# A helical minibinder against a glutaredoxin-like protein

The starting design was a 79-residue, four-helix minibinder set against the glutaredoxin-like protein C5orf63 homolog (isoform X1) of *Gigantopelta aegis*. It lay along the target's N-terminal region and reached across to its C-terminal helix.

Target sequence: MGLFKCIMVTAVSVRVITRRVRIISRLFCHKSSNSTRRLPTVTLYTKHPCSLCDDAKHQLKPFSNRFHLEEVDITDPENKHWFEKYCYDIPVFHFEGKFLMKHKVNLQDFESALTKFETLSEQLNG

Starting design: SAEEYFKAAAMLIAIFADANGMSDDEFDEFFAKQVKKLKKGFKKKGPEKVFREMLREYIAEAEKQGDPEMVRFYREILQ

Structure prediction before any mutation:
Amino acid sequence: MGLFKCIMVTAVSVRVITRRVRIISRLFCHKSSNSTRRLPTVTLYTKHPCSLCDDAKHQLKPFSNRFHLEEVDITDPENKHWFEKYCYDIPVFHFEGKFLMKHKVNLQDFESALTKFETLSEQLNG
Amino acid sequence: SAEEYFKAAAMLIAIFADANGMSDDEFDEFFAKQVKKLKKGFKKKGPEKVFREMLREYIAEAEKQGDPEMVRFYREILQ
Repeated sequence: MGLFKCIMVTAVSVRVITRRVRIISRLFCHKSSNSTRRLPTVTLYTKHPCSLCDDAKHQLKPFSNRFHLEEVDITDPENKHWFEKYCYDIPVFHFEGKFLMKHKVNLQDFESALTKFETLSEQLNG
Repeated sequence: SAEEYFKAAAMLIAIFADANGMSDDEFDEFFAKQVKKLKKGFKKKGPEKVFREMLREYIAEAEKQGDPEMVRFYREILQ
């Protein structure tokens, strides 16, 4: 069993797998020409129609080459948990699975999150 | 391989930081410093020696903190 895999298996058994550990694991997952796999995932909790959600996406357009956008329609029956949690709060953004911002885009917080992720990726790959 | 040891060490640094309850800011500073130390150590002593030294340091800290579960975790990886 490879050393990295041994650590992951053992870490699961003692419940020390955290969000940070998952992010680092994912950054090692591929040396691929597909750059979107090395980009942080930003999740937008939205519905259709939602003019505030559309405005928020527009504000993030300048950064579109630095992250991968995943949209979750909270009105979809399979997303009942997210509907109950966020129906009065959309647009809601998560950065790599952690709540970042809601209602209005905070460009300072968003770029700070991008920069931290990019710094981590550079440390692991440079 | 050196790549496999580096990946494993980076994971252990993150696990150690979380086990010690580091805030996000403490983690960022700690992780950056430890990765630089790893890269220097890999060049000077080779990856296996540096990796094993790191585990022994983490075992010693876990023993000092009275965390037998983490001591067992690090020892299992060491051998």

Binder helices 1 and 4 met a largely hydrophobic stretch of the target between L3 and F28. Helix 2 touched target I24, L120 and L124, and its aspartates paired with target R20, K98 and K116.

All structures and effects described here were computed, and none was measured. Each trial made replacements in the best design so far, called the reference. Because they came in pairs, no outcome could be assigned to one replacement alone.

## Helix 4 and the target's N-terminal region

Trial 1 made A32N+F73Q. A32, in helix 2, grazed target Q123, while F73, in helix 4, lay against target T10, A11, V14 and V16. Placed in the reference, the pair shifted predicted binding very unfavorably. No reliable complex emerged, but a polar amide was plausibly a poor substitute for a ring on this mostly nonpolar patch.

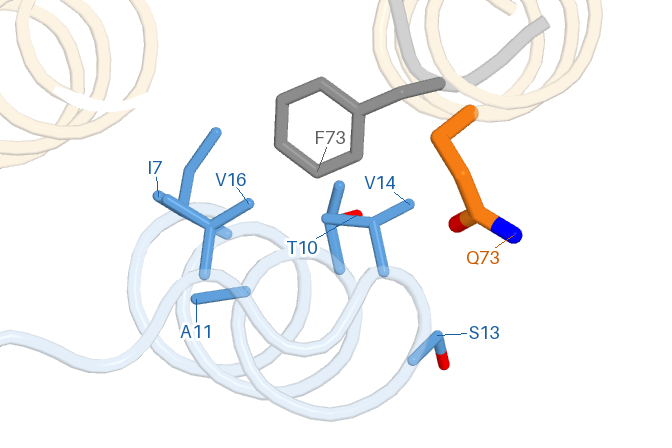
F73Q near target T10, A11, V14 and V16, with the old side chain gray, the new one orange and target residues blue. Throughout, dashed lines are the polar contacts of just the one model drawn; the text follows the consensus of the predictions, so the two can differ.

Trial 2 made E4R+D28N. E4, in helix 1, touched target G2 and hydrogen-bonded to the backbone of target L3. D28, in helix 2, formed a salt bridge with target K116. The prediction was for a less potent binder than the reference. Its placement was uncertain, though losing two negative charges may have suited this lysine- and arginine-rich target poorly.

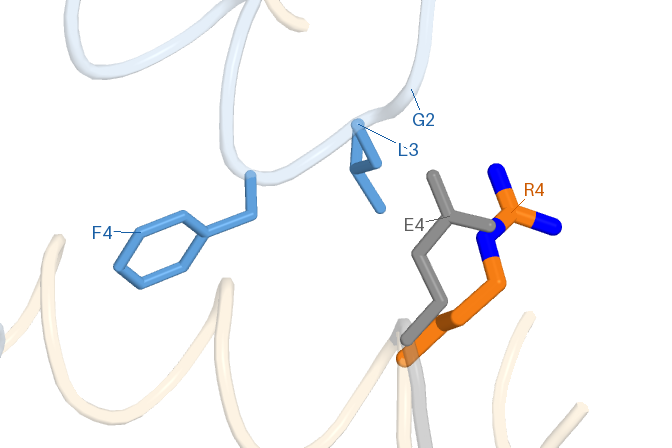
E4R beside target G2, L3 and F4.

Trial 3 made D18E+F73W. D18, in helix 1, hydrogen-bonded to target T18 and paired with target R20, while F73 covered the patch around target A11. The variant was predicted to associate far more readily than the reference, and both replacements were carried forward.

E18 kept the aspartate's interactions. W73 touched target I7, T10, A11 and V14, giving up V16, and hydrogen-bonded to target T10, including its backbone. An indole offers both a broad nonpolar face and an NH donor, which probably suited this site. Binder I15 also gained target V21, binder M70 reached target V14, and the A32 backbone bonded to target Q123, although binder D25 lost its salt bridge to target K116.

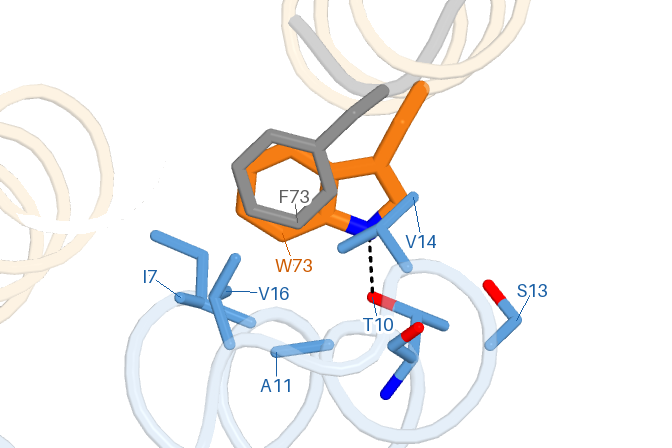
F73W among target I7, T10, A11, V14 and V16.

Trial 4 made A8F+E18D in helix 1. A8 sat against target L3, and E18 engaged target T18 and R20. These replacements shifted computed binding sharply for the worse, leaving no dependable arrangement. Aspartate had made the same contacts in the starting design, so crowding by the bulky F8 was a reasonable suspicion, though the shorter acid may have contributed.

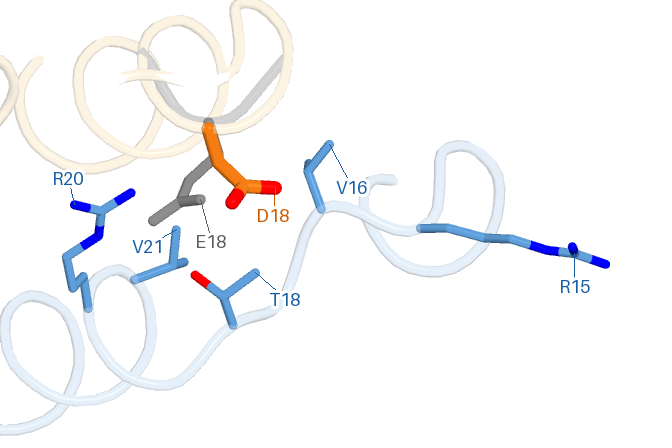
E18D near target V16, T18 and R20, with the variant laid onto the earlier design's pose.

Trial 5 made K39S+W73M. K39, in helix 2, hydrogen-bonded to the backbone of target Q123, and W73 spanned target I7 to V14. The pair was expected to render the binder much less potent than the reference, and its position could not be established. Serine likely lacked the lysine's reach, while methionine, though hydrophobic, had neither a flat ring nor a donor.

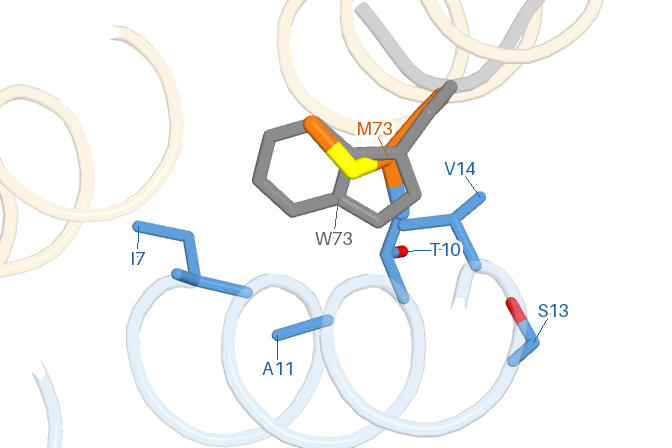
W73M near target I7, T10, A11 and V14.

## Helix 2 and the target's C-terminal helix

Trial 6 made F27L+A32Y in helix 2. F27 rested on target R20 and I24, and the A32 backbone bonded to target Q123. The variant was predicted to associate far less readily than the reference and had no trustworthy binding geometry. Leucine may have covered the arginine and isoleucine less fully, or tyrosine may have been too large.

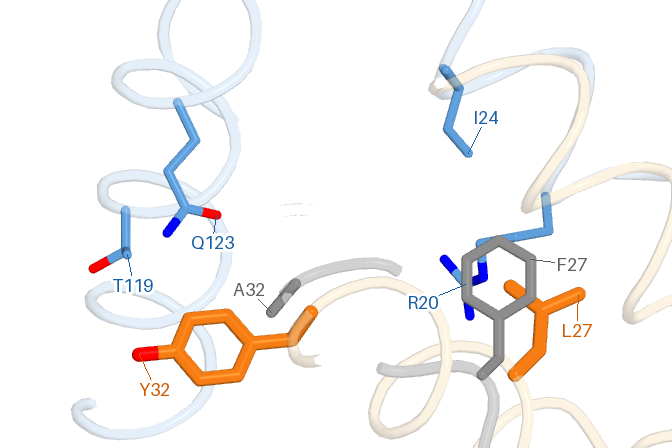
F27L and A32Y with target R20, I24, T119 and Q123.

Trial 7 made A19G+A32K. A19, in helix 1, only brushed target V16, while A32 held its backbone bond to target Q123. In the reference, the pair moved predicted binding in a strongly unfavorable direction. G19 remained marginal to the interface, and K32 leaned on target Q123 without the hydrogen bond. That loss, or glycine's tendency to loosen a helix, could have been responsible.

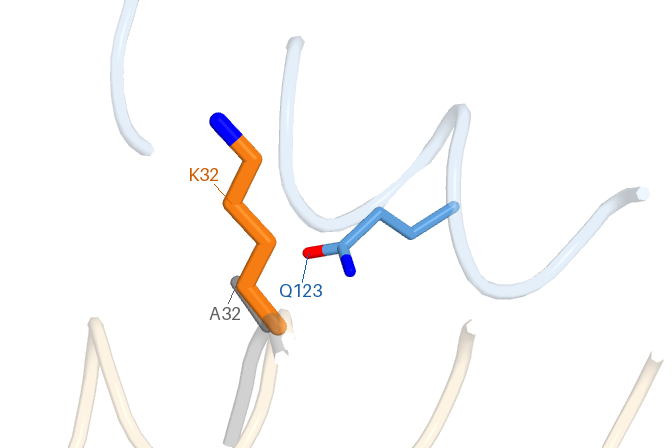
A32K beside target Q123.

Trial 8 made A32P+K36E in helix 2. A32 bonded to target Q123 through its backbone, and K36 scarcely reached the same residue. The prediction was for a more potent binder, and this variant became the reference.

P32 preserved the backbone bond, E36 added a hydrogen bond to target Q123, and binder E18 gained contact with target V16. A carboxylate is a good acceptor for a glutamine amide. Proline usually strains a helix, but its compact shape may have fitted where asparagine, tyrosine and lysine did not.

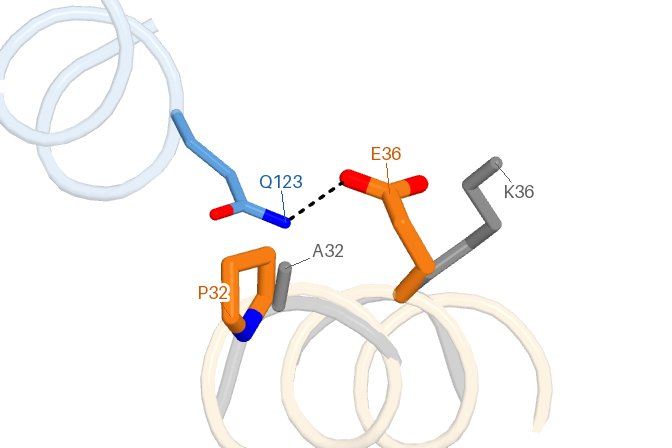
A32P and K36E beside target Q123.

## Charged positions around the hydrophobic face

Trial 9 made K7L+I77H. K7, in helix 1, lay against target F4 and F28, and I77, in helix 4, touched target I7. The variant was computed to associate much less readily than the reference, with no credible pose. Histidine may have been too polar for target I7, and leucine lacked the lysine's length and charge.

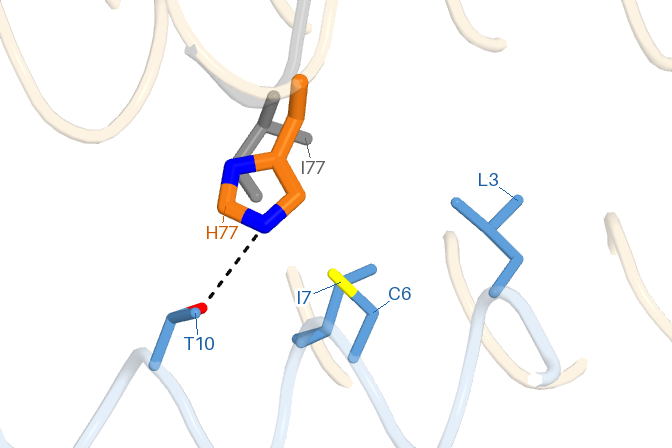
I77H near target L3, C6, I7 and T10.

Trial 10 made F6Y+D24E. F6, in helix 1, touched target F28 and L124, while D24, in helix 2, paired with target R20 and K98. Together they shifted predicted binding unfavorably. Y6 kept its neighbors and added a hydrogen bond to the backbone of target L124. E24 retained target K98 but exchanged R20 for R19, and binder E18 lost target V16. The new bond perhaps failed to repay the disturbance around target R20.

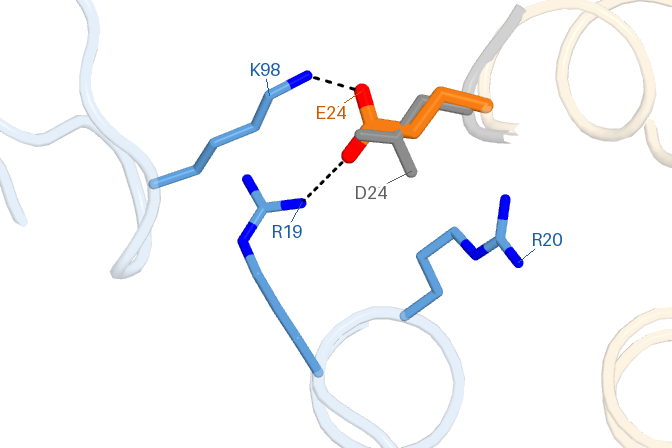
D24E with target R19, R20 and K98.

Trial 11 made K7I+D28F. K7 lay against target F4 and F28, and D28 was salt-bridged to target K116. The pair was expected to leave the binder far less potent than the reference, and no convincing complex formed. Phenylalanine could not keep the ion pair, which may also have mattered with D28N.

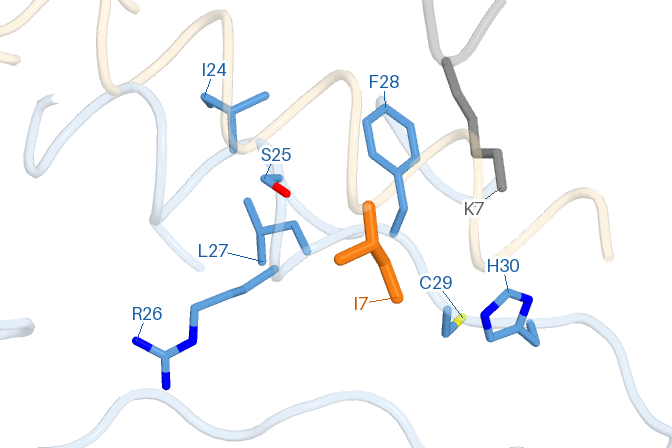
K7I near target I24, S25 and F28, with the variant laid onto the earlier design's pose.

Trial 12 made K7M+A14M in helix 1. K7 contacted the same target phenylalanines, and A14 lightly touched target V21 and I24. The variant was predicted to associate far less readily than the reference, and its placement was unresolved. M14 may have overfilled a small space. However, all three hydrophobic substitutes for K7 had accompanied large losses, suggesting a role for its charge, perhaps in attracting the aromatic rings.

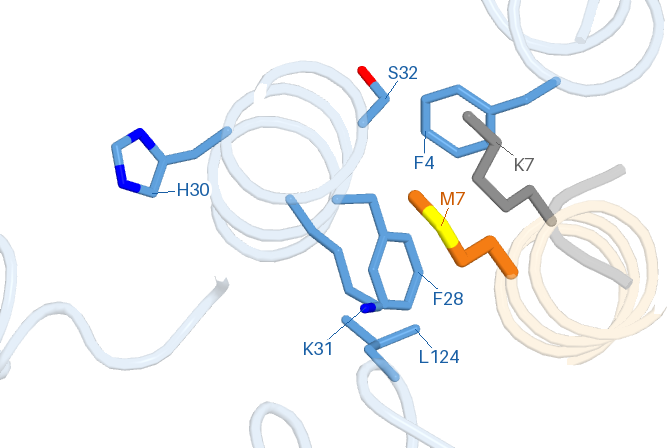
K7M near target F4, F28 and H30.

Trial 13 made K39T+R72L. K39 touched target Q123 and bonded to its backbone, whereas R72, in helix 4, had no persistent target contact. Placed in the reference, the pair greatly weakened modelled binding. Neither new residue held the target steadily, and binder E36 lost its bond to target Q123, although binder D24 gained a salt bridge to target R19. Like serine, threonine was probably too short to replace K39.

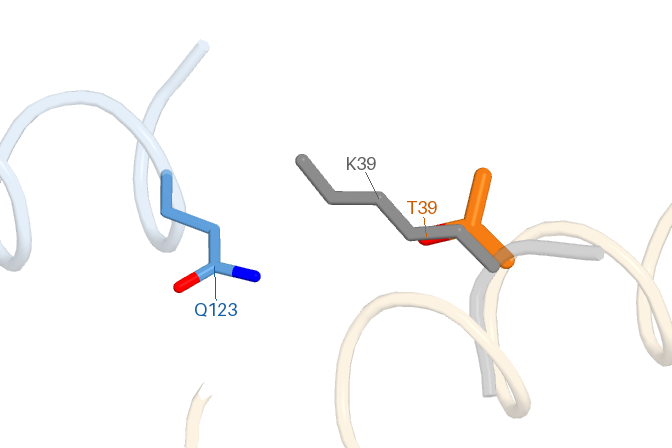
K39T and target Q123.

## The aromatic end of helix 1

Trial 14 made E3F+A10T in helix 1. Binder E3 grazed target K31, and binder A10 touched target F28. The pair was predicted to render the binder more potent than the reference and was carried forward.

Binder F3 and T10 both lay against target F28, plausibly enclosing its ring more fully alongside binder F6 and K7. Binder E18 gained target V21 as binder I15 lost it, and binder E4 no longer rested on target G2 or L3.

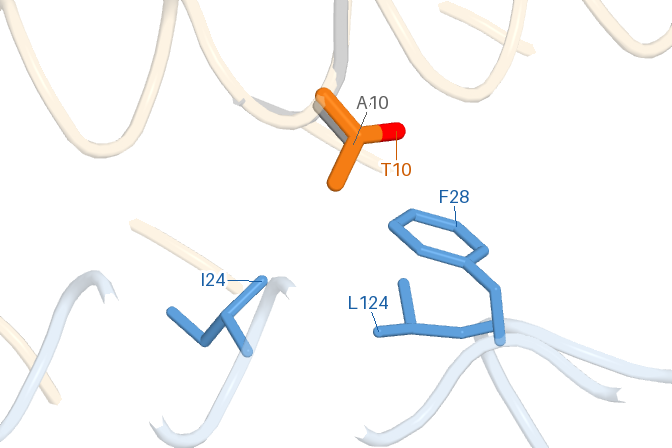
A10T among target I24, F28 and L124.

Trial 15 made F6L+V35I. F6 touched target F28 and L124, and V35, in helix 2, touched target Q123 and L124. The variant was expected to associate much less readily than the reference. I35 kept the valine's contacts, but L6 lost target F28 and only skimmed L124. Binder T10 gained target L124 and binder E18 settled against target R20, apparently too little to make up for the missing ring.

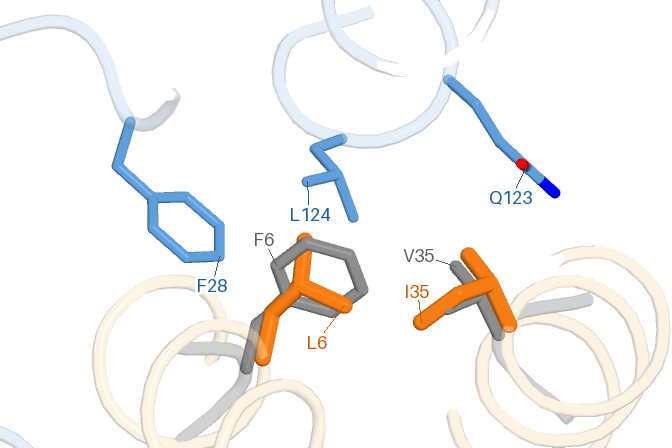
V35I and F6L with target F28, Q123 and L124.

Trial 16 made Y5L+E36R. Y5, in helix 1, lay against target L3, and E36 hydrogen-bonded to target Q123. The replacements shifted predicted binding steeply downward from the reference. Both new side chains made only glancing contact with those partners, and binder F51, in helix 3, lost target I7. The interface had probably loosened at both sites.

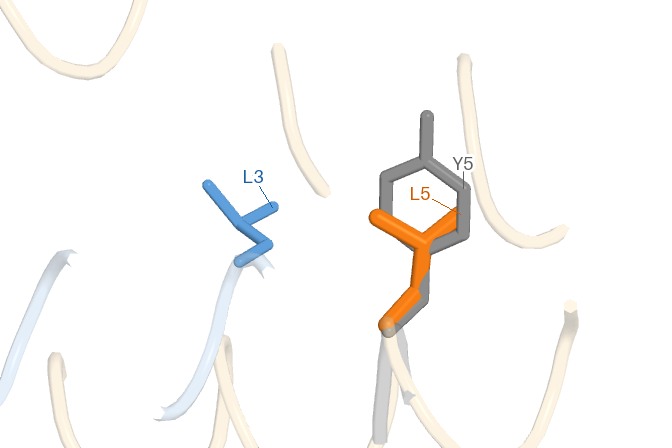
Y5L beside target L3.

## What the target wants from a binder

The best design came from trial 14 and carried E3F+A10T+D18E+A32P+K36E+F73W. Its interface was modelled with confidence, and its predicted binding far exceeded that of the starting design.

Final design: SAFEYFKAATMLIAIFAEANGMSDDEFDEFFPKQVEKLKKGFKKKGPEKVFREMLREYIAEAEKQGDPEMVRWYREILQ

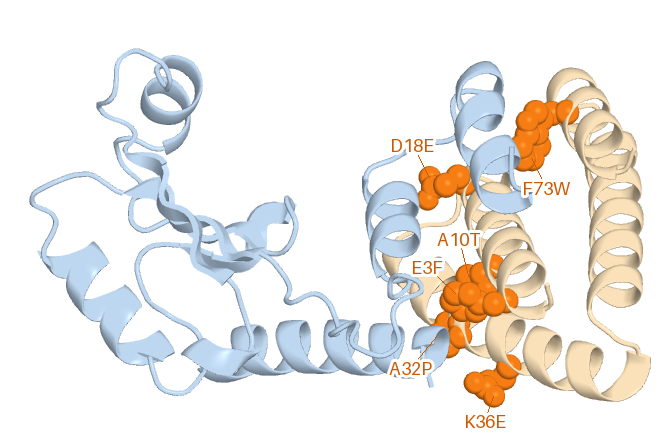
The whole final complex, with the target pale blue, the binder pale orange and side chains that differ from the start as orange spheres.

The predictions favored broad nonpolar coverage of the target's N-terminal region. Binder W73 supplied a ring and hydrogen bonding at target T10, with I77 against target I7 and Y5 against target L3. Binder F3, F6, K7 and T10 surrounded target F28, and F27 covered target R20 and I24. Binder M11 and F31 also made extensive hydrophobic contact but were never varied.

Around this face, the predictions favored acids matched to their partners: binder E18 and D24 for target R20, and D28 for target K116. Target Q123 was best served by a compact P32, an accepting E36 and a long K39.

Within the limits of paired replacements, the predictions argued against trading the interface's aromatic rings for aliphatic or polar side chains, making binder K7 hydrophobic, shortening K39 or removing the charge of D28. They also disfavored glycine at binder position 19 and added bulk at binder positions 8, 14 and 32.